# Side-chain swaps in a minibinder for a DsbA family protein

The target is a DsbA family protein from Actinomycetes.

Target sequence: MHDAGDVEIEVLVVPDCPNRHLAAERLRQALGKAGLHTTGFTTRVIADQADAKRTGFTGSPTILIDGHDPFAEPGAAPALSCRLYRTPDGPAGAPGLDQLRQVLRAAADTGTGL

Starting binder: SDEIRLNAFPDEAGLANVLRSIRRDNGRLIRRDGDRWIYRFEMDGDVYDALIVRDRRGRYWLVSIRRIRRRQ

Folding the sequences together gives this model.
């Protein structure tokens, strides 16, 4: 358990995304609550439609955990756009804190454990 | 909170993703007044109104989402 493999986390945003800081703050808090105190993340700006198509980016912010979007919605098309998240506290511009904690814990548990 | 701000959409393609998500939550257009659209949808027993506005440069904004009513 203590030697679970590192998860790779990437936050994808459009330029000037108003929810970038909210997503980053929640992600940092969720990492702490998931017991991943040494795990960080990188942020990448998706600035054009070609890059959105290449990455499968369907809206800002997107959080990739080991290259996968744990909140992917069926039928969403690649687009330089905002994104609506369903959270236990209602609709939001970023995933909820407990939602992030849960997907991070699940990813850590499926990594290279003991 | 009661209000969400989203980036302006570069075109209608990006807006389509948001509207598809709203429609999956029993969303429907309840008012269109010029460049303003109000969509009503349900989530976890509550009812919400989403305000979408087209600005003078032709970009779409999701300006606010407000809870209208908690389910009884």
């Amino acid at each position: 358990m203590h030697d679970a493999g590192d998860v790779e986390i990437e936050v994808l945003v459009v330029p000037d995304c108003p929810n970038r800081h909210l997503a980053a703050e929640r992600l940092r808090q969720a990492l702490g609550k998931a017991g991943l105190h040494t795990t960080g993340f990188t942020t990448r700006v998706i600035a054009d439609q070609a890059d959105a198509k290449r990455t499968g980016f369907t809206g800002s912010p997107t959080i990739l955990i080991d290259g996968h979007d744990p909140f992917a919605e069926p039928g969403a098309a690649p687009a330089l756009s905002c994104r609506l998240y369903r959270t236990p506290d209602g609709p939001a511009g970023a995933p909820g804190l407990d939602q992030l904690r849960q997907v991070l814990r699940a990813a850590a548990d499926t990594g290279t454990g003991l | 909170s009661d209000e969400i701000r989203l980036n302006a959409f570069p075109d209608e393609a990006g807006l389509a993703n948001v509207l598809r998500s709203i429609r999956r939550d029993n969303g429907r257009l309840i008012r269109r007044d010029g460049d303003r659209w109000i969509y009503r949808f349900e989530m976890d027993g509550d009812v919400y109104d989403a305000l979408i506005v087209r600005d003078r440069r032709g970009r779409y904004w999701l300006v606010s989402i407000r809870r209208i009513r908690r389910r009884q």

Every structure and every effect on binding described here is computed rather than measured.

## Val18Glu

Problem: Does Val18Glu give better predicted affinity than the reference, our best design so far and initially the starting binder?

Solution: No, poorer affinity. In the binder's first helix, Val18 grazes target Cys82, while the mutant cannot be placed reliably on the target. A charge may be unwelcome in this nonpolar spot.

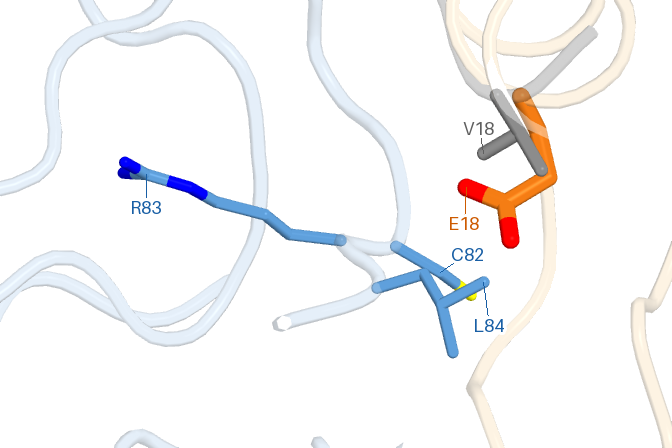
Val18Glu near target Cys82, Arg83 and Leu84, with the old side chain gray, the new one orange and target residues blue. These views use one predicted model apiece and draw its polar contacts as dashes; the text counts only contacts that most of the models share.

## Gly14Leu

Problem: Any predicted binding penalty from Gly14Leu?

Solution: Yes, a penalty. Gly14, in the same helix, lightly touches target Ala79 and Ser81. With leucine there, no convincing complex emerges. Glycine has no side chain, so it probably permits a close approach that leucine obstructs.

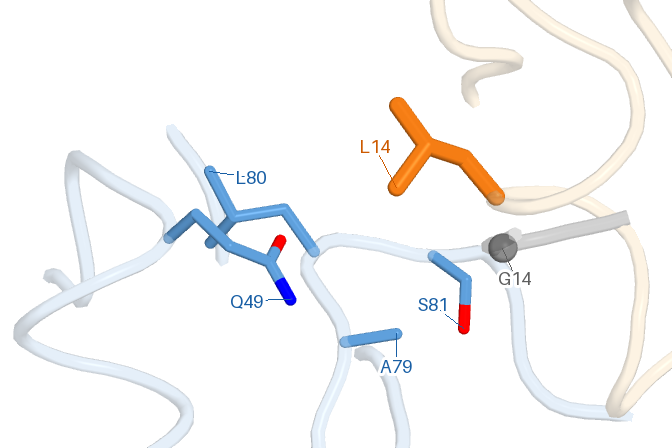
Gly14Leu beside target Gln49, Ala79, Leu80 and Ser81.

## Asp25Ser

Problem: Quick sanity check on Asp25Ser: predicted gain, loss, or wash?

Solution: A wash. The binder's helix trades a salt bridge with target Arg86 for a hydrogen bond to it. Binder Arg24 also stops sitting near that arginine's like charge, which may offset the loss. Asp25 stays.

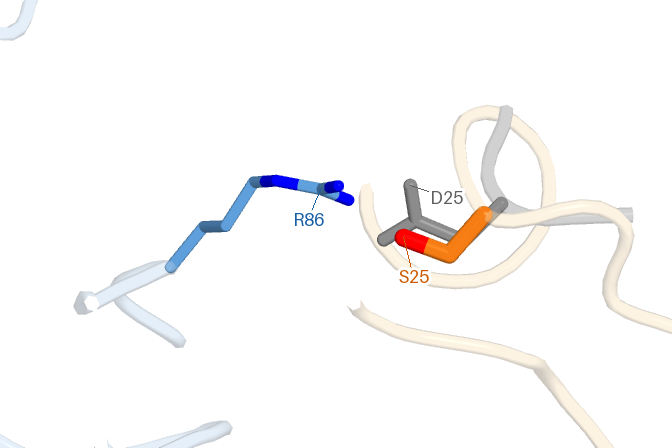
Asp25Ser with target Arg86.

## Ala8Met

Problem: Does Ala8Met bring about stronger predicted binding than the reference has?

Solution: Yes, stronger binding results. Ala8, on the binder's second strand, has no lasting target contact, whereas methionine packs against target Cys82. The longer nonpolar side chain seems to span a gap that alanine cannot. This mutant becomes the reference.

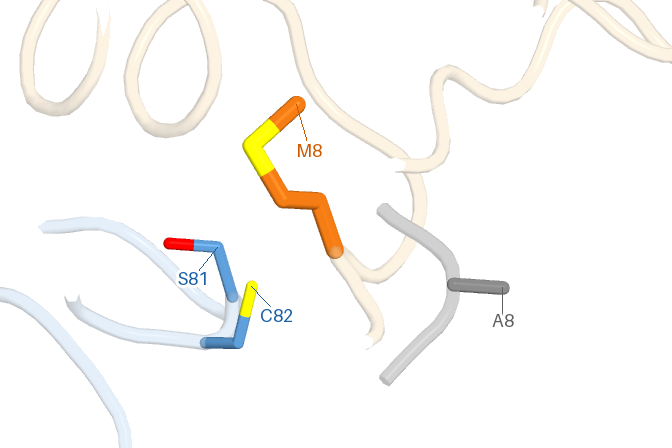
Ala8Met beside target Ser81 and Cys82.

## Leu6Tyr

Problem: Does Leu6Tyr improve the binder's modelled affinity?

Solution: No, it is about equal. Binder loop residue Leu6 skims target Asn19, Cys82 to Leu84, Ala92 and Gly93. Tyrosine holds no steady contact, and binder Ile4 comes off target Pro91, so these touches appear to matter little. Leu6 stays.

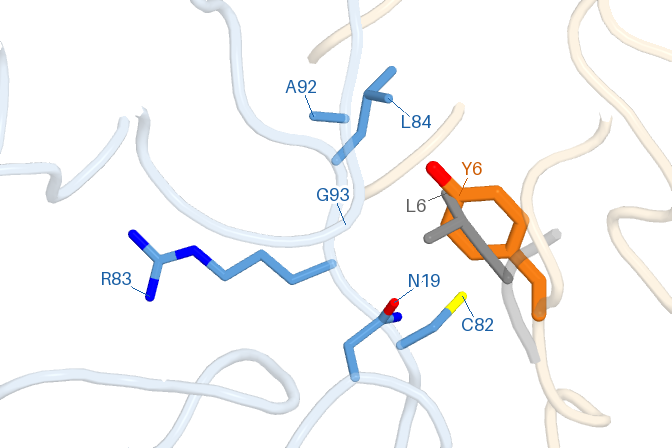
Leu6Tyr among target Asn19, Cys82 to Leu84, Ala92 and Gly93.

## Phe9Thr

Problem: Is Phe9Thr expected to carry a binding penalty?

Solution: None, and no bonus either. Phe9, on the second strand, brushes target Leu80, Ser81 and Cys82, while threonine brushes only Ser81. The aromatic ring apparently contributes little. The reference is unchanged.

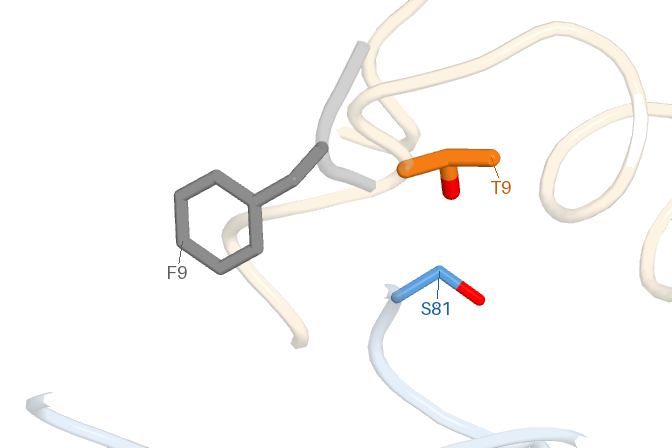
Phe9Thr near target Ser81, with the old binder laid onto the new pose.

## Asp44Asn

Problem: Is Asp44Asn a computed gain, loss, or wash?

Solution: A gain. In a binder loop, Asp44 only grazes target Thr87 and Pro88, but asparagine hydrogen-bonds to the backbone of both. Unlike aspartate, its amide can donate hydrogen bonds, which likely explains the benefit. Binder Asn7 loses its packing against target Pro18. Asn44 is carried forward.

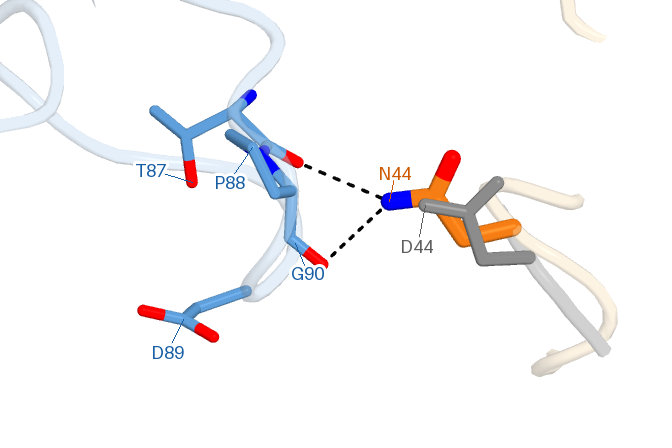
Asp44Asn beside target Thr87, Pro88, Asp89 and Gly90.

## Met8Ile

Problem: Does Met8Ile strengthen predicted binding?

Solution: No, it about matches the reference. Binder Met8 now rests only lightly on target Ser81 and Cys82, and isoleucine packs against Cys82. Either sizeable nonpolar side chain seems to serve on this strand. Met8 stays.

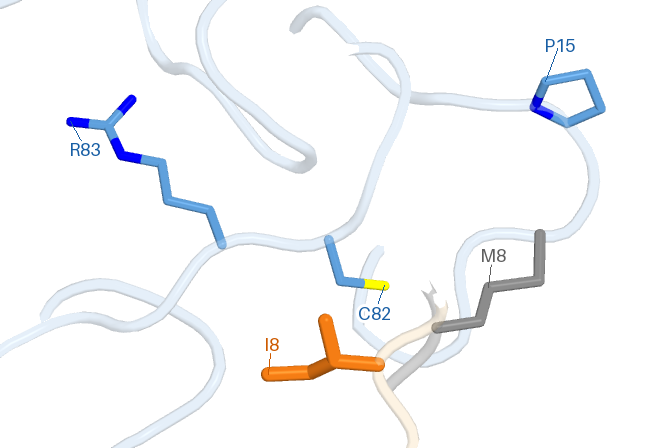
Met8Ile near target Pro15, Cys82 and Arg83.

## Tyr48Val

Problem: Does Tyr48Val give better predicted affinity than the reference?

Solution: No, poorer affinity. On the binder's fifth strand, both residues pack against target Pro91, but in the mutant binder Phe41 no longer does. New contacts from binder Leu6, Phe9 and Arg67 do not make up the difference. Aromatic rings stack well on proline, and little valine is probably a poor substitute.

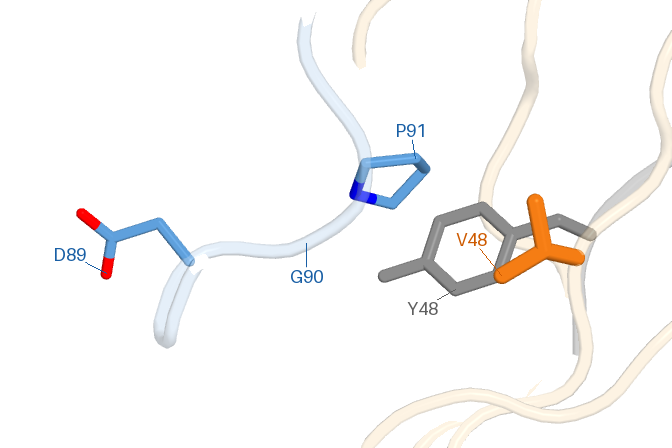
Tyr48Val beside target Asp89, Gly90 and Pro91.

## Asn7Asp and Glu12Arg

Problem: Any modelled binding penalty from Asn7Asp with Glu12Arg?

Solution: Neither penalty nor bonus. Binder loop residue Asn7 brushes target Pro18 and Cys82, while aspartate settles against Pro18. Helix position 12 makes no lasting target contact with either charge. Neither new charge appears to find a partner on the target, and the pair is not kept.

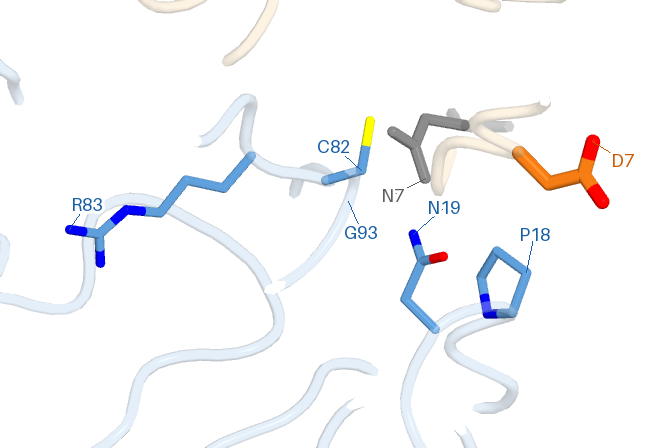
Asn7Asp near target Pro18, Asn19, Cys82, Arg83 and Gly93.

## Pro10Leu

Problem: Quick check on Pro10Leu: predicted gain, loss, or wash?

Solution: A gain. On the second strand, Pro10 grazes target Leu80 and Ser81, and leucine merely grazes Ser81 and Cys82. The larger changes are next door: binder Phe9 forms a backbone-to-backbone hydrogen bond with target Cys82, and binder Met8 packs against target Arg83 and Leu84. Removing proline's rigid ring plausibly lets the strand line up with the target. This is the new reference.

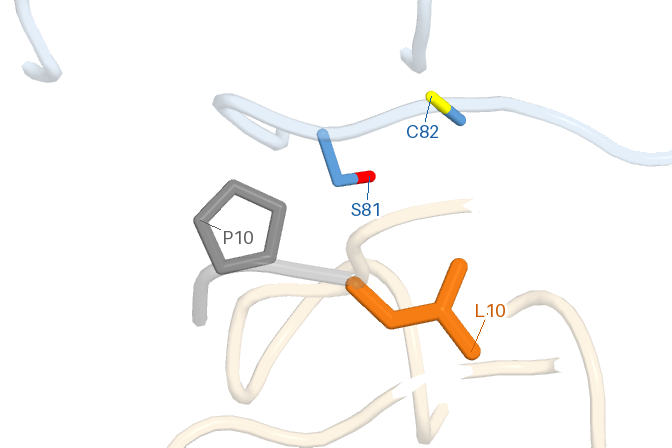
Pro10Leu near target Ser81 and Cys82, with the old binder laid onto the new pose.

## Asp11Ile and Asn17Met

Problem: Do Asp11Ile and Asn17Met bring about stronger predicted binding?

Solution: No, binding weakens greatly. Binder loop residue Asp11 packs against target Ala79 and Leu80 and hydrogen-bonds to the Leu80 backbone, while isoleucine keeps only the Leu80 packing. On the helix, Asn17 rests on target Ala76 and hydrogen-bonds to the Ala77 backbone, while methionine meets target Thr58 instead. Binder Met8, Phe9 and Arg20 also lose contacts. Nonpolar side chains likely leave this target backbone without its partners, though neither swap can be blamed alone.

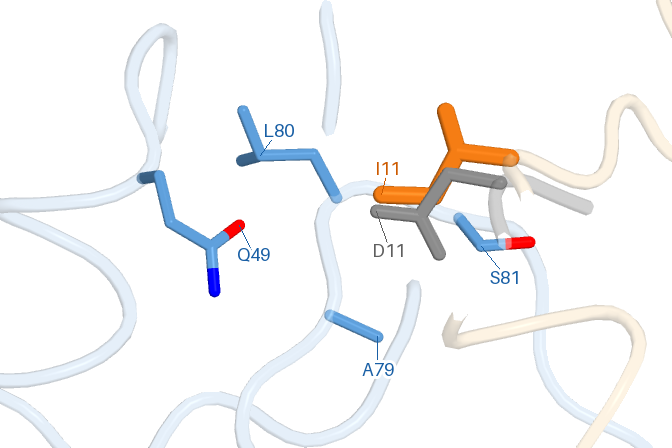
Asp11Ile beside target Gln49, Ala79, Leu80 and Ser81.

## Arg20Asn

Problem: Does Arg20Asn give the binder better computed affinity?

Solution: No, about equal affinity. Arg20 reaches from the helix to hydrogen-bond with the backbone of target Gly75, while the shorter asparagine makes no stable contact. That bond looks dispensable, but the reference keeps Arg20.

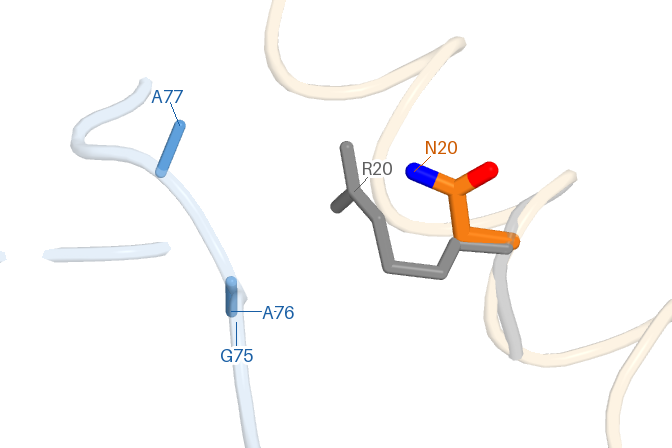
Arg20Asn near target Gly75, Ala76 and Ala77.

## Gly14Lys and Arg24Lys

Problem: Any predicted binding penalty from Gly14Lys with Arg24Lys?

Solution: Yes, a large one. On the helix, Lys14 retains glycine's light touch on target Ala79 but not Ser81, and Lys24 loses arginine's hydrogen bond to the target Pro74 backbone. The binder shifts, gaining contacts through Ile4 and Arg5 while losing others, including Phe9's backbone bond with target Cys82. Crowding at position 14 would fit the Gly14Leu result, but this mutant cannot separate the two swaps.

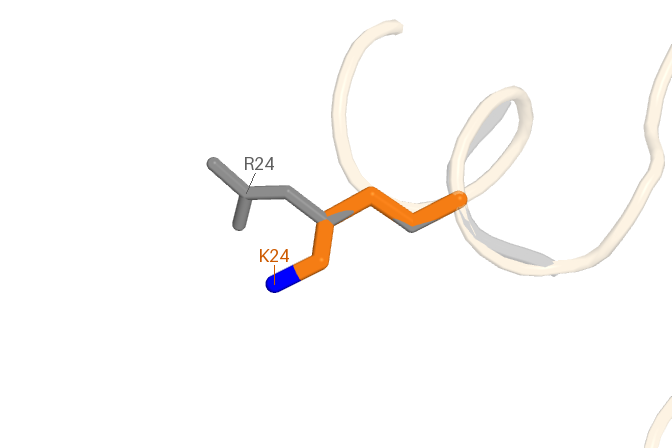
Arg24Lys, with the old binder laid onto the new pose and no target residue near enough to draw.

## Arg20Lys

Problem: Is Arg20Lys a modelled gain, loss, or wash?

Solution: A wash. Lysine preserves both this helix position's charge and its hydrogen bond to the target Gly75 backbone. Together with Arg20Asn, that suggests a tolerant position. Arg20 stays.

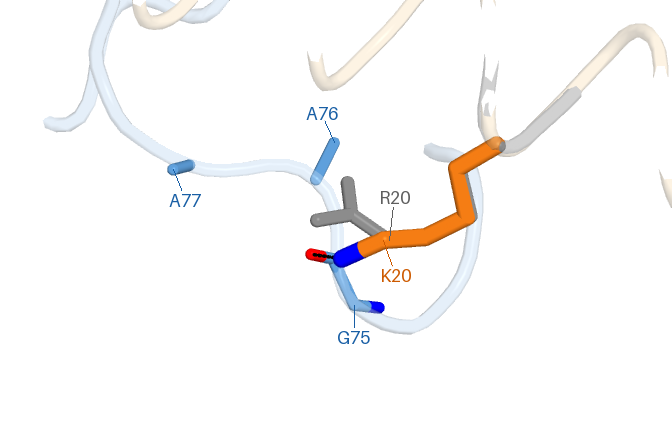
Arg20Lys near target Gly75, Ala76 and Ala77.

## Ser21Met and Phe41Ile

Problem: Do Ser21Met and Phe41Ile strengthen predicted binding over the reference?

Solution: Yes, stronger binding results. On the helix, Ser21 hydrogen-bonds to target Arg86, whereas methionine packs against target Glu73, Leu84 and Arg86. On the fourth strand, isoleucine only skims target Pro91, where Phe41 packs closely. Binder Asp11 gains a hydrogen bond to target Ser81 and binder Arg24 settles on target Pro74, while binder Ile65 leaves target Leu84. Broader packing may outweigh the losses, though neither swap is tested alone. Both enter the reference.

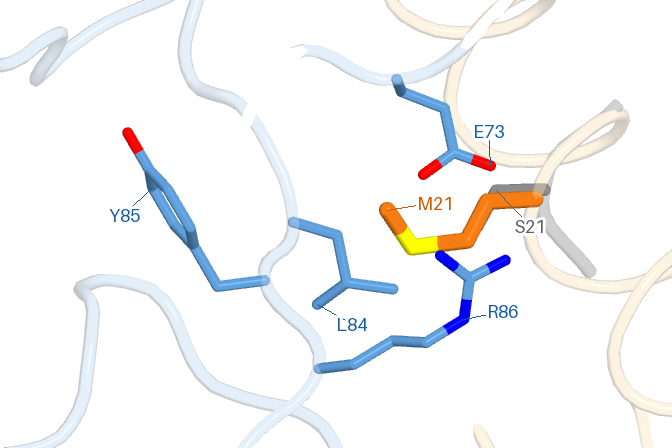
Ser21Met among target Glu73, Leu84, Tyr85 and Arg86.

## Tyr48Leu

Problem: Does Tyr48Leu give better predicted affinity than the reference?

Solution: No, poorer affinity. From the fifth strand, Tyr48 covers target Gly90 and Pro91, while leucine reaches only Pro91. Added packing of binder Arg20 against target Gly75 does not compensate. As with valine, a nonpolar side chain without the broad ring seems insufficient.

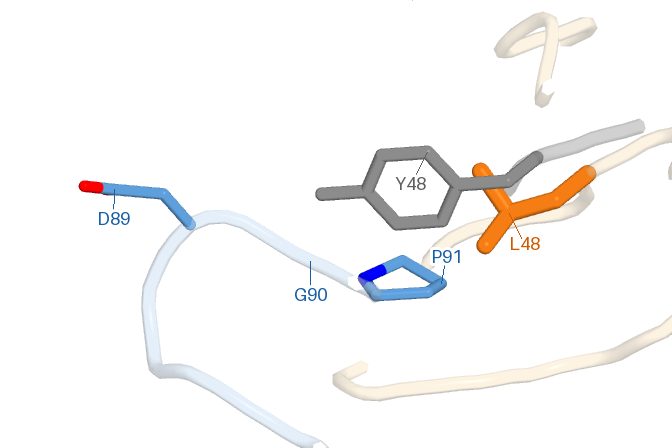
Tyr48Leu beside target Asp89, Gly90 and Pro91.

## What this target wants

The best design combines Ala8Met, Pro10Leu, Ser21Met, Phe41Ile and Asp44Asn. It has a confidently modelled interface and is predicted to bind far better than the start.

Final binder: SDEIRLNMFLDEAGLANVLRMIRRDNGRLIRRDGDRWIYRIEMNGDVYDALIVRDRRGRYWLVSIRRIRRRQ

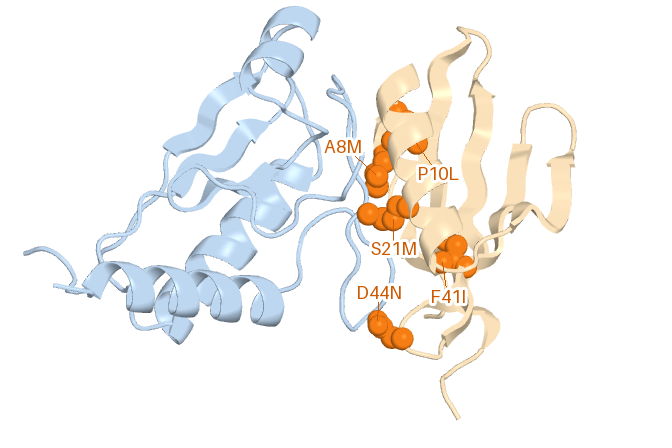
The final complex, with the target pale blue, the binder pale orange and side chains that differ from the start as orange spheres.

The predictions favor a binder that follows the target's loops from Glu73 to Pro91, with nonpolar packing along the way. That means methionine or isoleucine at binder position 8 near target Cys82, and tyrosine at 48 over target Gly90 and Pro91. Methionine at 21, against target Leu84 and Arg86, is favored in combination with Ile41.

They also favor polar partners for the target's backbone: binder Asn44 for target Thr87 and Pro88, and binder Asp11 and Asn17, tested only together, for target Leu80 and Ala77. Leucine in place of proline at 10 appears to help the binder's strand pair with target Cys82.

Binder positions 6, 7, 9, 12, 20 and 25 tolerate the swaps tried. The predictions argue against bulk at Gly14, glutamate at 18, smaller aliphatic residues at 48, and making both 11 and 17 nonpolar.